Client: My target is an insect acylphosphatase: MFRRNPEKKWWSSFTTVSAMTAKAVDFEVFGKVQGVFFRKHTKEQAEKLGLRGWCKNTAQGTVLGHMQGPDDKIESMMLWLKTKGSPASKIEKCEFRNQAELTDYTFVDFNIRKD

My starting design is a 94-residue minibinder: QRLRGLDVEGFMRELRRRNPKAVEQVEIFLAEYGEELVELVERRDERAILRLMREYREYFDDMTEERREAPVELLRFFGASPEIVEAVRRYLRQ

The predicted pose of the binder on its target:
């Protein structure tokens, strides 16, 4: 199934796996993470994983954000946020808060927020 | 030999001496966009260069005069035309 799923053609390619196990997670990344394109790379990585949400710089020098998506993609993003980030970043730690199961998505894309 | 044969290390040493506060930002910018910037200068693609200057302005919050001038010096070093250099200078001073 894709844009239009005719009954006979069921390449339930992507539609046979519904996002029934979706999660929401808040994150905060500490270290050298501002002025190093961290938010740009976070958005790009989230888009690759099909995640929704937002991120922003804080006055405390961190990157704060929220993400929603399938459980396995959230886990992949959490690992990326802890260990990789943008090329010029130096991640000292990453905190995850308010993990919750979702019944409905509340964002449609992933965007960088301003203060 | 063309833009890639440029003595970037020498440029960065000089920038460090004159404008140390811009050095880190320029290094980070070159790591992110350096290859693309070289190609855009070679093609004289002013619009695309200005898009990259928007990225510079967007991601580096403390835009002192020194930090506005560093990309202008970089573009001269990469051989950008005087017209492109001046367009970037005007843009970053807005």
């Amino acid at each position: 199934m894709f844009r239009r799923n005719p009954e006979k053609k069921w390449w339930s390619s992507f539609t046979t796996v519904s996002a029934m196990t979706a999660k929401a997670v808040d994150f905060e990344v500490f270290g050298k993470v501002q002025g190093v394109f961290f938010r740009k790379h976070t958005k790009e990585q989230a888009e690759k994983l099909g995640l929704r949400g937002w991120c922003k710089n804080t006055a405390q020098g961190t990157v704060l954000g929220h993400m929603q998506g399938p459980d396995d993609k959230i886990e992949s993003m959490m690992l990326w946020l802890k260990t990789k980030g943008s090329p010029a970043s130096k991640i000292e730690k990453c905190e995850f808060r308010n993990q919750a199961e979702l019944t409905d998505y509340t964002f449609v894309d992933f965007n960088i927020r301003k203060d | 030999q063309r833009l890639r044969g440029l003595d970037v290390e020498g440029f960065m040493r000089e920038l460090r001496r004159r404008n140390p506060k811009a050095v880190e930002q320029v290094e980070i910018f070159l790591a992110e966009y350096g290859e693309e910037l070289v190609e855009l200068v070679e093609r004289r693609d002013e619009r695309a260069i200005l898009r990259l200057m928007r990225e510079y302005r967007e991601y580096f919050d403390d835009m002192t005069e020194e930090r506005r001038e560093a990309p202008v010096e970089l573009l001269r070093f990469f051989g950008a035309s005087p017209e492109i250099v001046e367009a970037v200078r005007r843009y970053l001073r807005q």

Where do they meet?

Consultant: The target site comprises loop residues Gly35, Val36, Phe37, Pro87 and Ala88, helical residues Arg39, Lys40 and His41, and strand residues Lys32 and Asn57. The binder presents its second and third helices and a loop. The structures, and every verdict on whether binding rises, falls or holds, are computed rather than measured.

Client: Would Y33W+E58D+Y59Q likely compromise the binder's hold?

Consultant: Unlikely; the hold is predicted to tighten, so this mutant becomes the parent sequence. Binder Trp33 keeps target Phe37 but loses Lys40, binder Asp58 drops the salt bridge to target Lys114, and binder Gln59 keeps target Phe37 and Lys40 but loses Arg39. The binder's Tyr56 now also rests against Phe37. That packing may help, but no single mutation can take the credit.

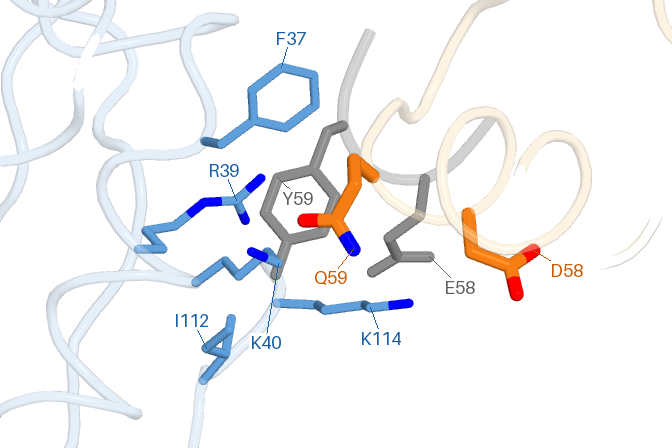
Y59Q and E58D, with old side chains gray, new ones orange, and target Phe37, Arg39, Lys40, Ile112 and Lys114 blue. Here and below, any dashes link polar atoms that lie close in one sampled model; a bond that most other predictions lack is treated as absent in the text.

Client: Does the Q59N mutant retain less affinity than the parent sequence?

Consultant: No, it is predicted to have more, and Q59N is carried forward. In the binder's third helix, the shorter amide stays against target Phe37, trading packing on Lys40 for a backbone hydrogen bond to Arg39. It may let the helix settle more comfortably.

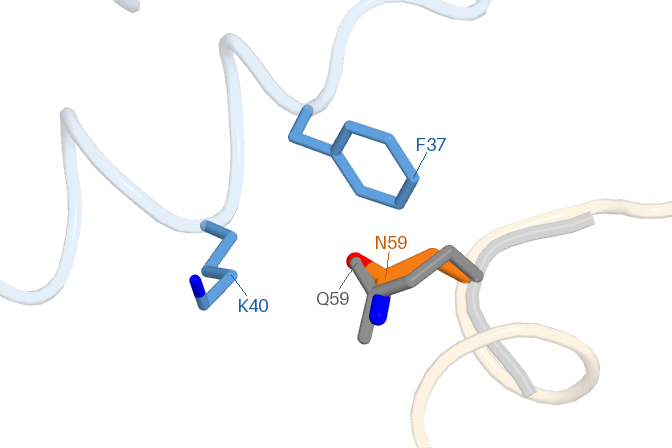
Q59N beside target Phe37 and Lys40.

Client: I'm planning to introduce A31W. What happens to binding?

Consultant: Predicted binding decreases, so the binder keeps Ala31. This second-helix alanine nestles against target Pro87 and Ala88, whereas tryptophan contacts only Pro87. The indole is probably too bulky to sit snugly against that loop.

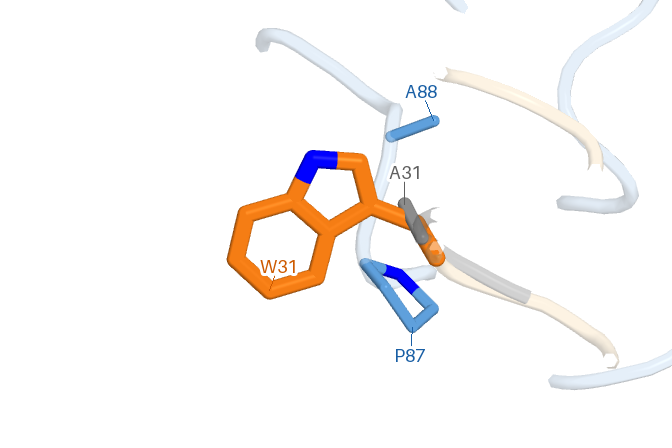
A31W beside target Pro87 and Ala88.

Client: Would I28L likely weaken the hold?

Consultant: Yes, the predicted loss is large, and Ile28 stays. From the binder's second helix, it packs against target Val36, Phe37 and Ala88; leucine only grazes these and Gly35. Binder Ala31 also loses target Pro87, although binder Asp61 gains a salt bridge to target Arg39. Since the isomers are similarly hydrophobic, the patch seems sensitive to where the side chain branches.

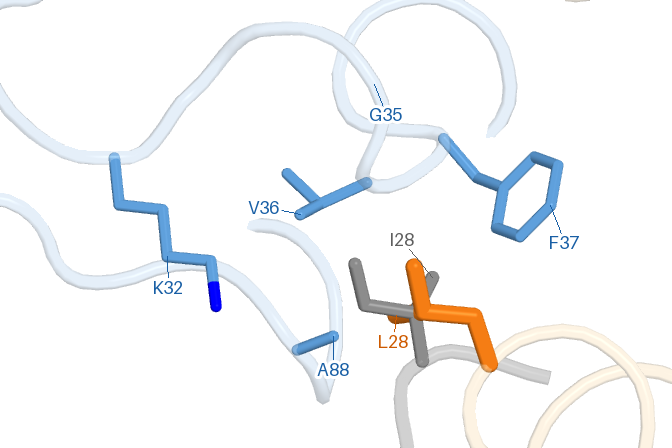
I28L among target Lys32, Gly35, Val36, Phe37 and Ala88.

Client: Does E24Y+E32N+N59L retain less affinity than the parent sequence?

Consultant: Yes, far less by prediction, so it is dropped. In the parent sequence, Glu24 forms a salt bridge with target Lys32. Binder Glu32 forms another with target Lys40, hydrogen-bonds to His41, and lies against Phe37 and His41. The mutant cannot be placed reliably on the target. Losing the acids may matter, but the mutations are not separated here.

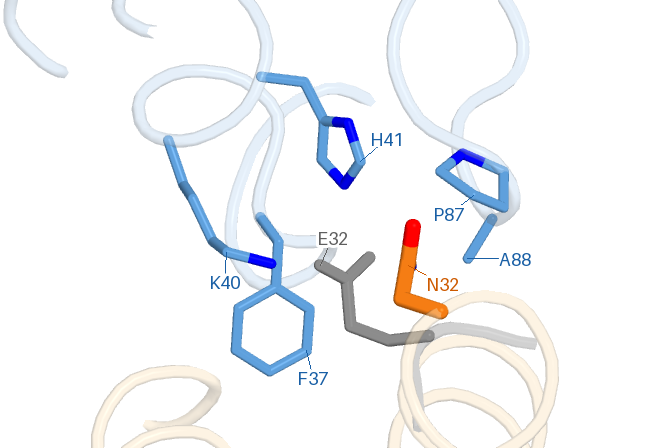
E32N, overlaid on the parent sequence's pose, with target Phe37, Lys40, His41, Pro87 and Ala88.

Client: What happens to binding if I introduce D58Y?

Consultant: Predicted binding stays about level, and the parent sequence is unchanged. Its third-helix Asp58 currently makes a backbone hydrogen bond to target Lys114. Tyrosine merely brushes that lysine, while binder Asn59 picks up target Lys40. Position 58 appears peripheral.

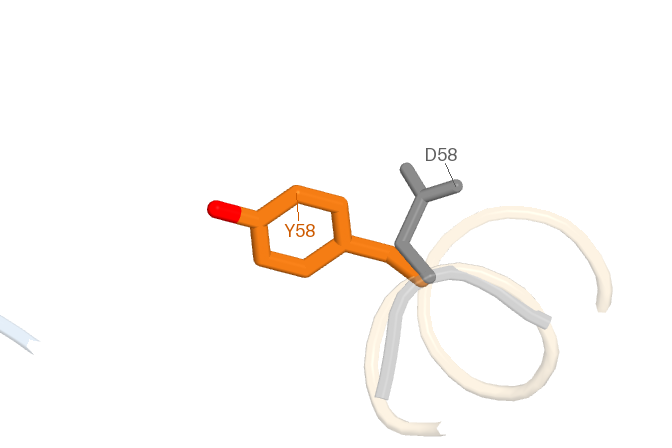
D58Y, with no target residue near enough to draw.

Client: Would E32Y likely compromise the hold?

Consultant: Yes, it is expected to weaken severely, so the binder keeps Glu32. Its contacts with target Phe37, Lys40 and His41 give way to a complex too uncertain to interpret. Tyrosine can pack and hydrogen-bond, but it is bulkier and lacks the negative charge that presumably suits Lys40.

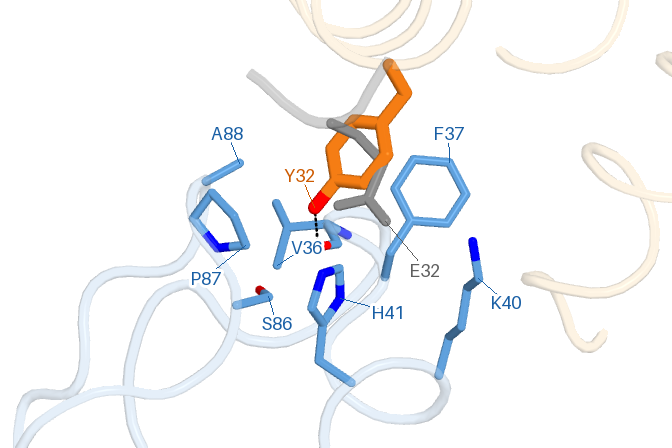
E32Y with nearby target residues, including Phe37, Lys40 and His41.

Client: Does I28H+A31I+E32L retain less affinity than the parent sequence?

Consultant: Yes, computed affinity falls sharply, and none is kept. These second-helix positions normally cover target Val36, Phe37, Pro87 and Ala88 and engage Lys40 and His41. No trustworthy bound arrangement emerges. Added polarity at binder position 28, bulk at 31 and lost charge at 32 could each contribute.

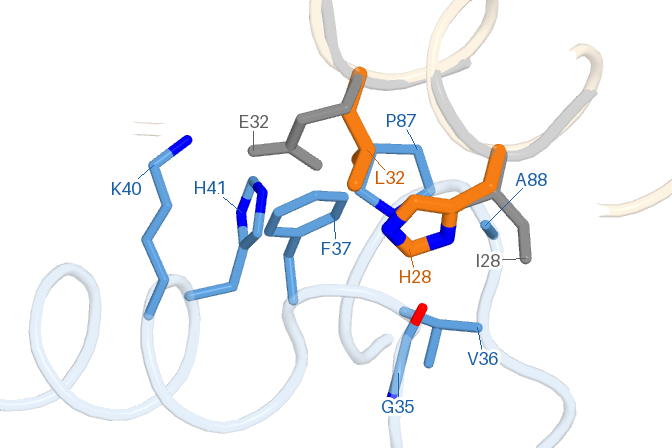
E32L and I28H, overlaid on the parent sequence's pose, near target Val36, Phe37, Lys40, His41 and Ala88.

Client: Suppose I introduce E32L alone. What happens to binding?

Consultant: Predicted binding drops steeply, again without a dependable pose, so the binder's Glu32 remains. Leucine could in principle pack against target Phe37, but cannot replace the salt bridge to Lys40 or the hydrogen bond to His41. Together with E32Y, this suggests the carboxylate itself matters.

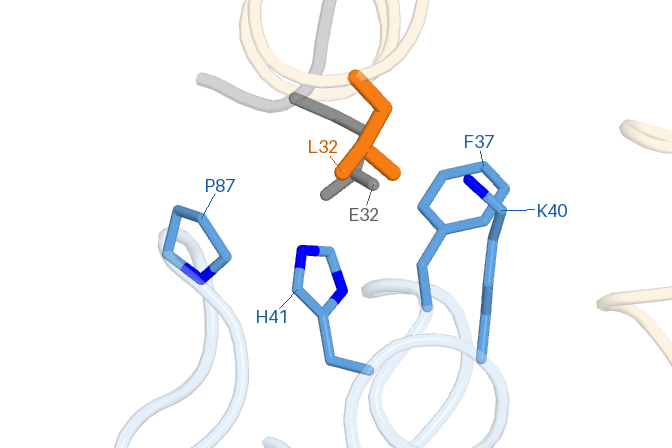
E32L beside target Phe37, Lys40, His41 and Pro87.

Client: Would F60M likely loosen the hold?

Consultant: Unlikely; the modelled hold tightens, and F60M joins the parent sequence. At this binder loop position, both side chains lie against target Gly35 and Phe37. The gains are next door: binder Asn59 packs against target Lys40, and binder Asp61 gains a salt bridge to target Arg39 and a hydrogen bond to target Asn57. Flexible methionine may let its neighbours settle better than a rigid ring does.

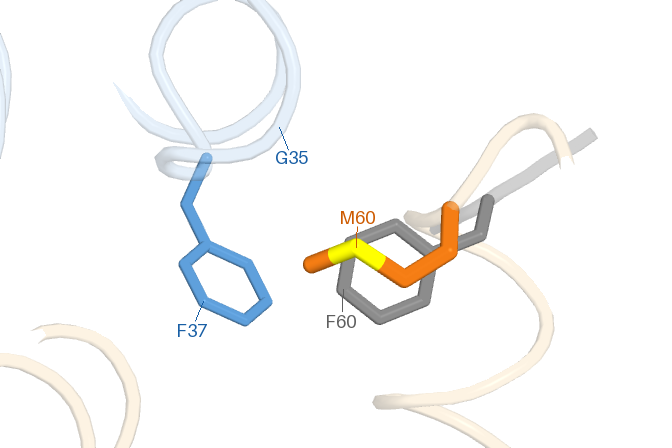
F60M beside target Gly35 and Phe37.

Client: Does W33V+N59W+M60A retain less affinity than this parent sequence?

Consultant: Yes, much less is predicted, so it is set aside. Binder Val33 and Ala60 make no lasting contact, giving up their predecessors' packing around target Phe37. Binder Trp59 keeps target Phe37 and Lys40 and adds Ile112, but loses the backbone hydrogen bond to Arg39. Uncovering Phe37 is a plausible cause, though no mutation is isolated.

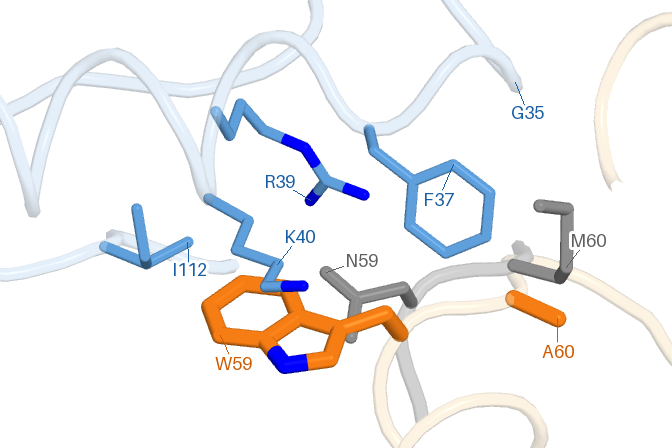
N59W and M60A with target Gly35, Phe37, Arg39, Lys40 and Ile112.

Client: I'm considering the reversion W33Y. What happens to binding?

Consultant: It is expected to stay about the same, so the binder keeps Trp33. Either ring reaches target Phe37 from the second helix. With tyrosine, binder Glu55 also gains a salt bridge to target Lys40, without clear net benefit. The two aromatics seem interchangeable here.

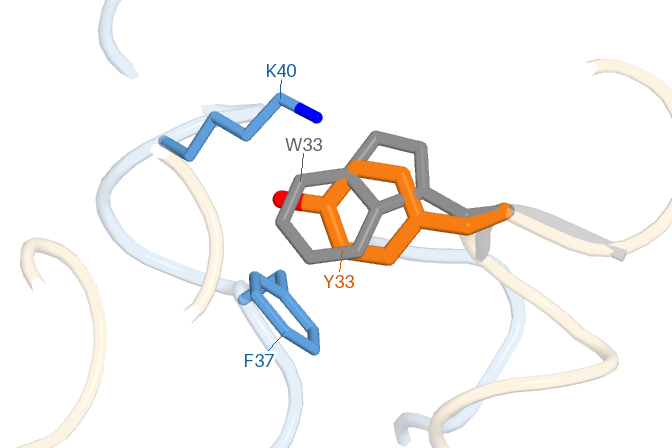
W33Y beside target Phe37 and Lys40.

Client: Would I28E+W33F+N59Y likely compromise the hold?

Consultant: Yes, heavily in the prediction, and the parent sequence stands. Binder Glu28 abandons target Val36, Phe37 and Ala88 for a salt bridge with target Lys32. Binder Phe33 and Tyr59 preserve their positions' contacts, Tyr59 adds target Ile112, and binder Glu55 packs and pairs with target Lys40. I suspect the lost hydrophobic packing outweighs these gains, but the other mutations may share the blame.

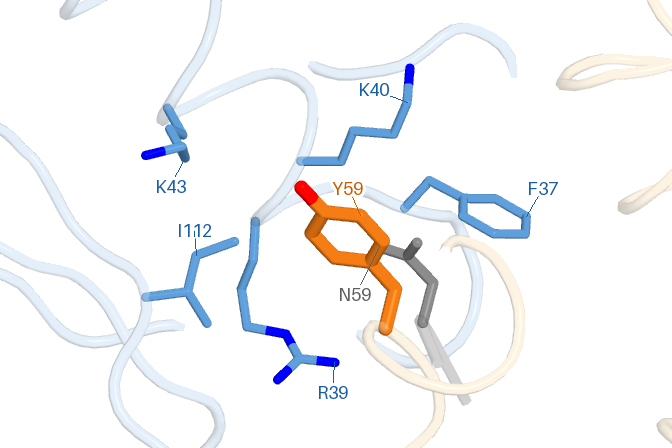
N59Y among target Phe37, Arg39, Lys40, Lys43 and Ile112.

Client: Does the D61T mutant retain less affinity?

Consultant: Yes, its modelled affinity is lower, so Asp61 stays in the binder's loop. Threonine loses the salt bridge to target Arg39 and the hydrogen bond to target Asn57, only skimming target Asp115. Binder Asn59 also slips off target Lys40. A neutral hydroxyl seems a poor substitute for a carboxylate facing arginine.

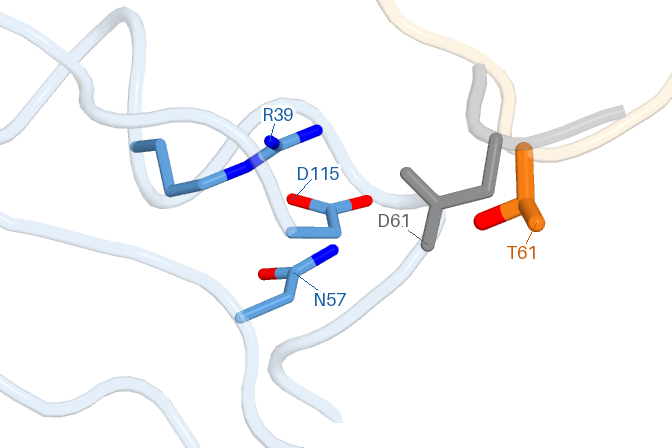
D61T with target Arg39, Asn57 and Asp115.

Client: What happens to binding with I28E by itself?

Consultant: Predicted binding decreases greatly, so the binder keeps Ile28. No credible pose replaces its fit against target Val36, Phe37 and Ala88. Burying a charge in that nonpolar patch is probably costly, and this mutation could suffice to explain the I28E+W33F+N59Y result.

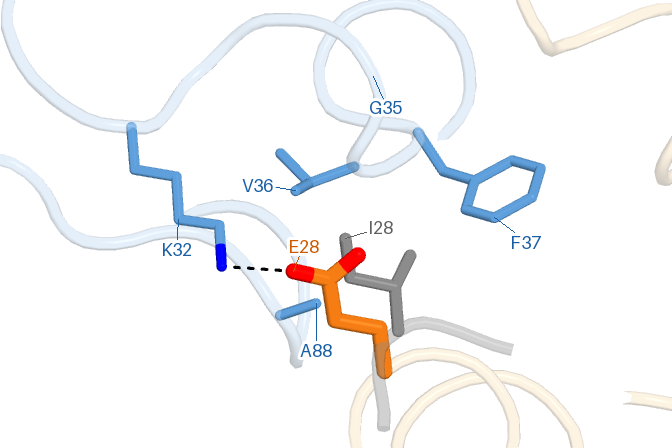
I28E among target Lys32, Gly35, Val36, Phe37 and Ala88.

Client: Would N59L likely weaken the hold?

Consultant: Yes, a weaker hold is predicted, and the binder keeps Asn59. Leucine retains both the packing against target Phe37 and Lys40 and the backbone hydrogen bond to Arg39, so the contacts don't explain the loss.

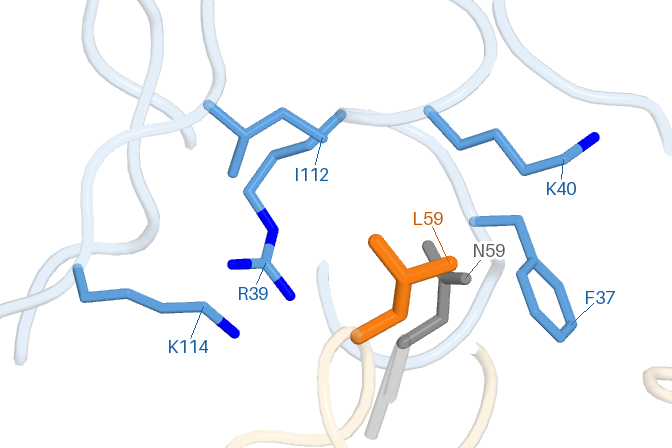
N59L among target Phe37, Arg39, Lys40, Ile112 and Lys114.

Client: Which design comes out best overall?

Consultant: The one carrying Y33W+E58D+Y59N+F60M, which has a confidently modelled interface and is predicted to bind far better than the start: QRLRGLDVEGFMRELRRRNPKAVEQVEIFLAEWGEELVELVERRDERAILRLMREYRDNMDDMTEERREAPVELLRFFGASPEIVEAVRRYLRQ

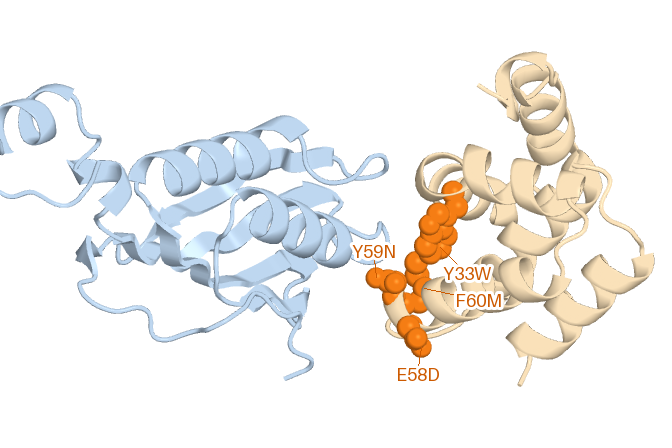
The whole final complex, with the target pale blue, the binder pale orange, and side chains that differ from the start as orange spheres.

Client: So what does this target want from a binder?

Consultant: The predictions favor close packing around target Phe37, flanked by acids facing the target's basic residues.

On the binder's second helix, that means isoleucine at 28, a small residue such as alanine at 31, glutamate at 32 for target Lys40 and His41, and tryptophan or tyrosine at 33. Binder Glu24 pairs with target Lys32 and binder Tyr56 helps cover Phe37, though no mutant isolates either. Further along the binder, the predictions prefer asparagine over glutamine or leucine at 59, methionine over phenylalanine at 60, and aspartate at 61 for target Arg39 and Asn57. Binder position 58 looks tolerant.

They argue against leucine or glutamate at binder position 28, a bulky ring at 31, and removing the acid at 32 or 61, with the steepest single-mutation losses predicted at 28 and 32.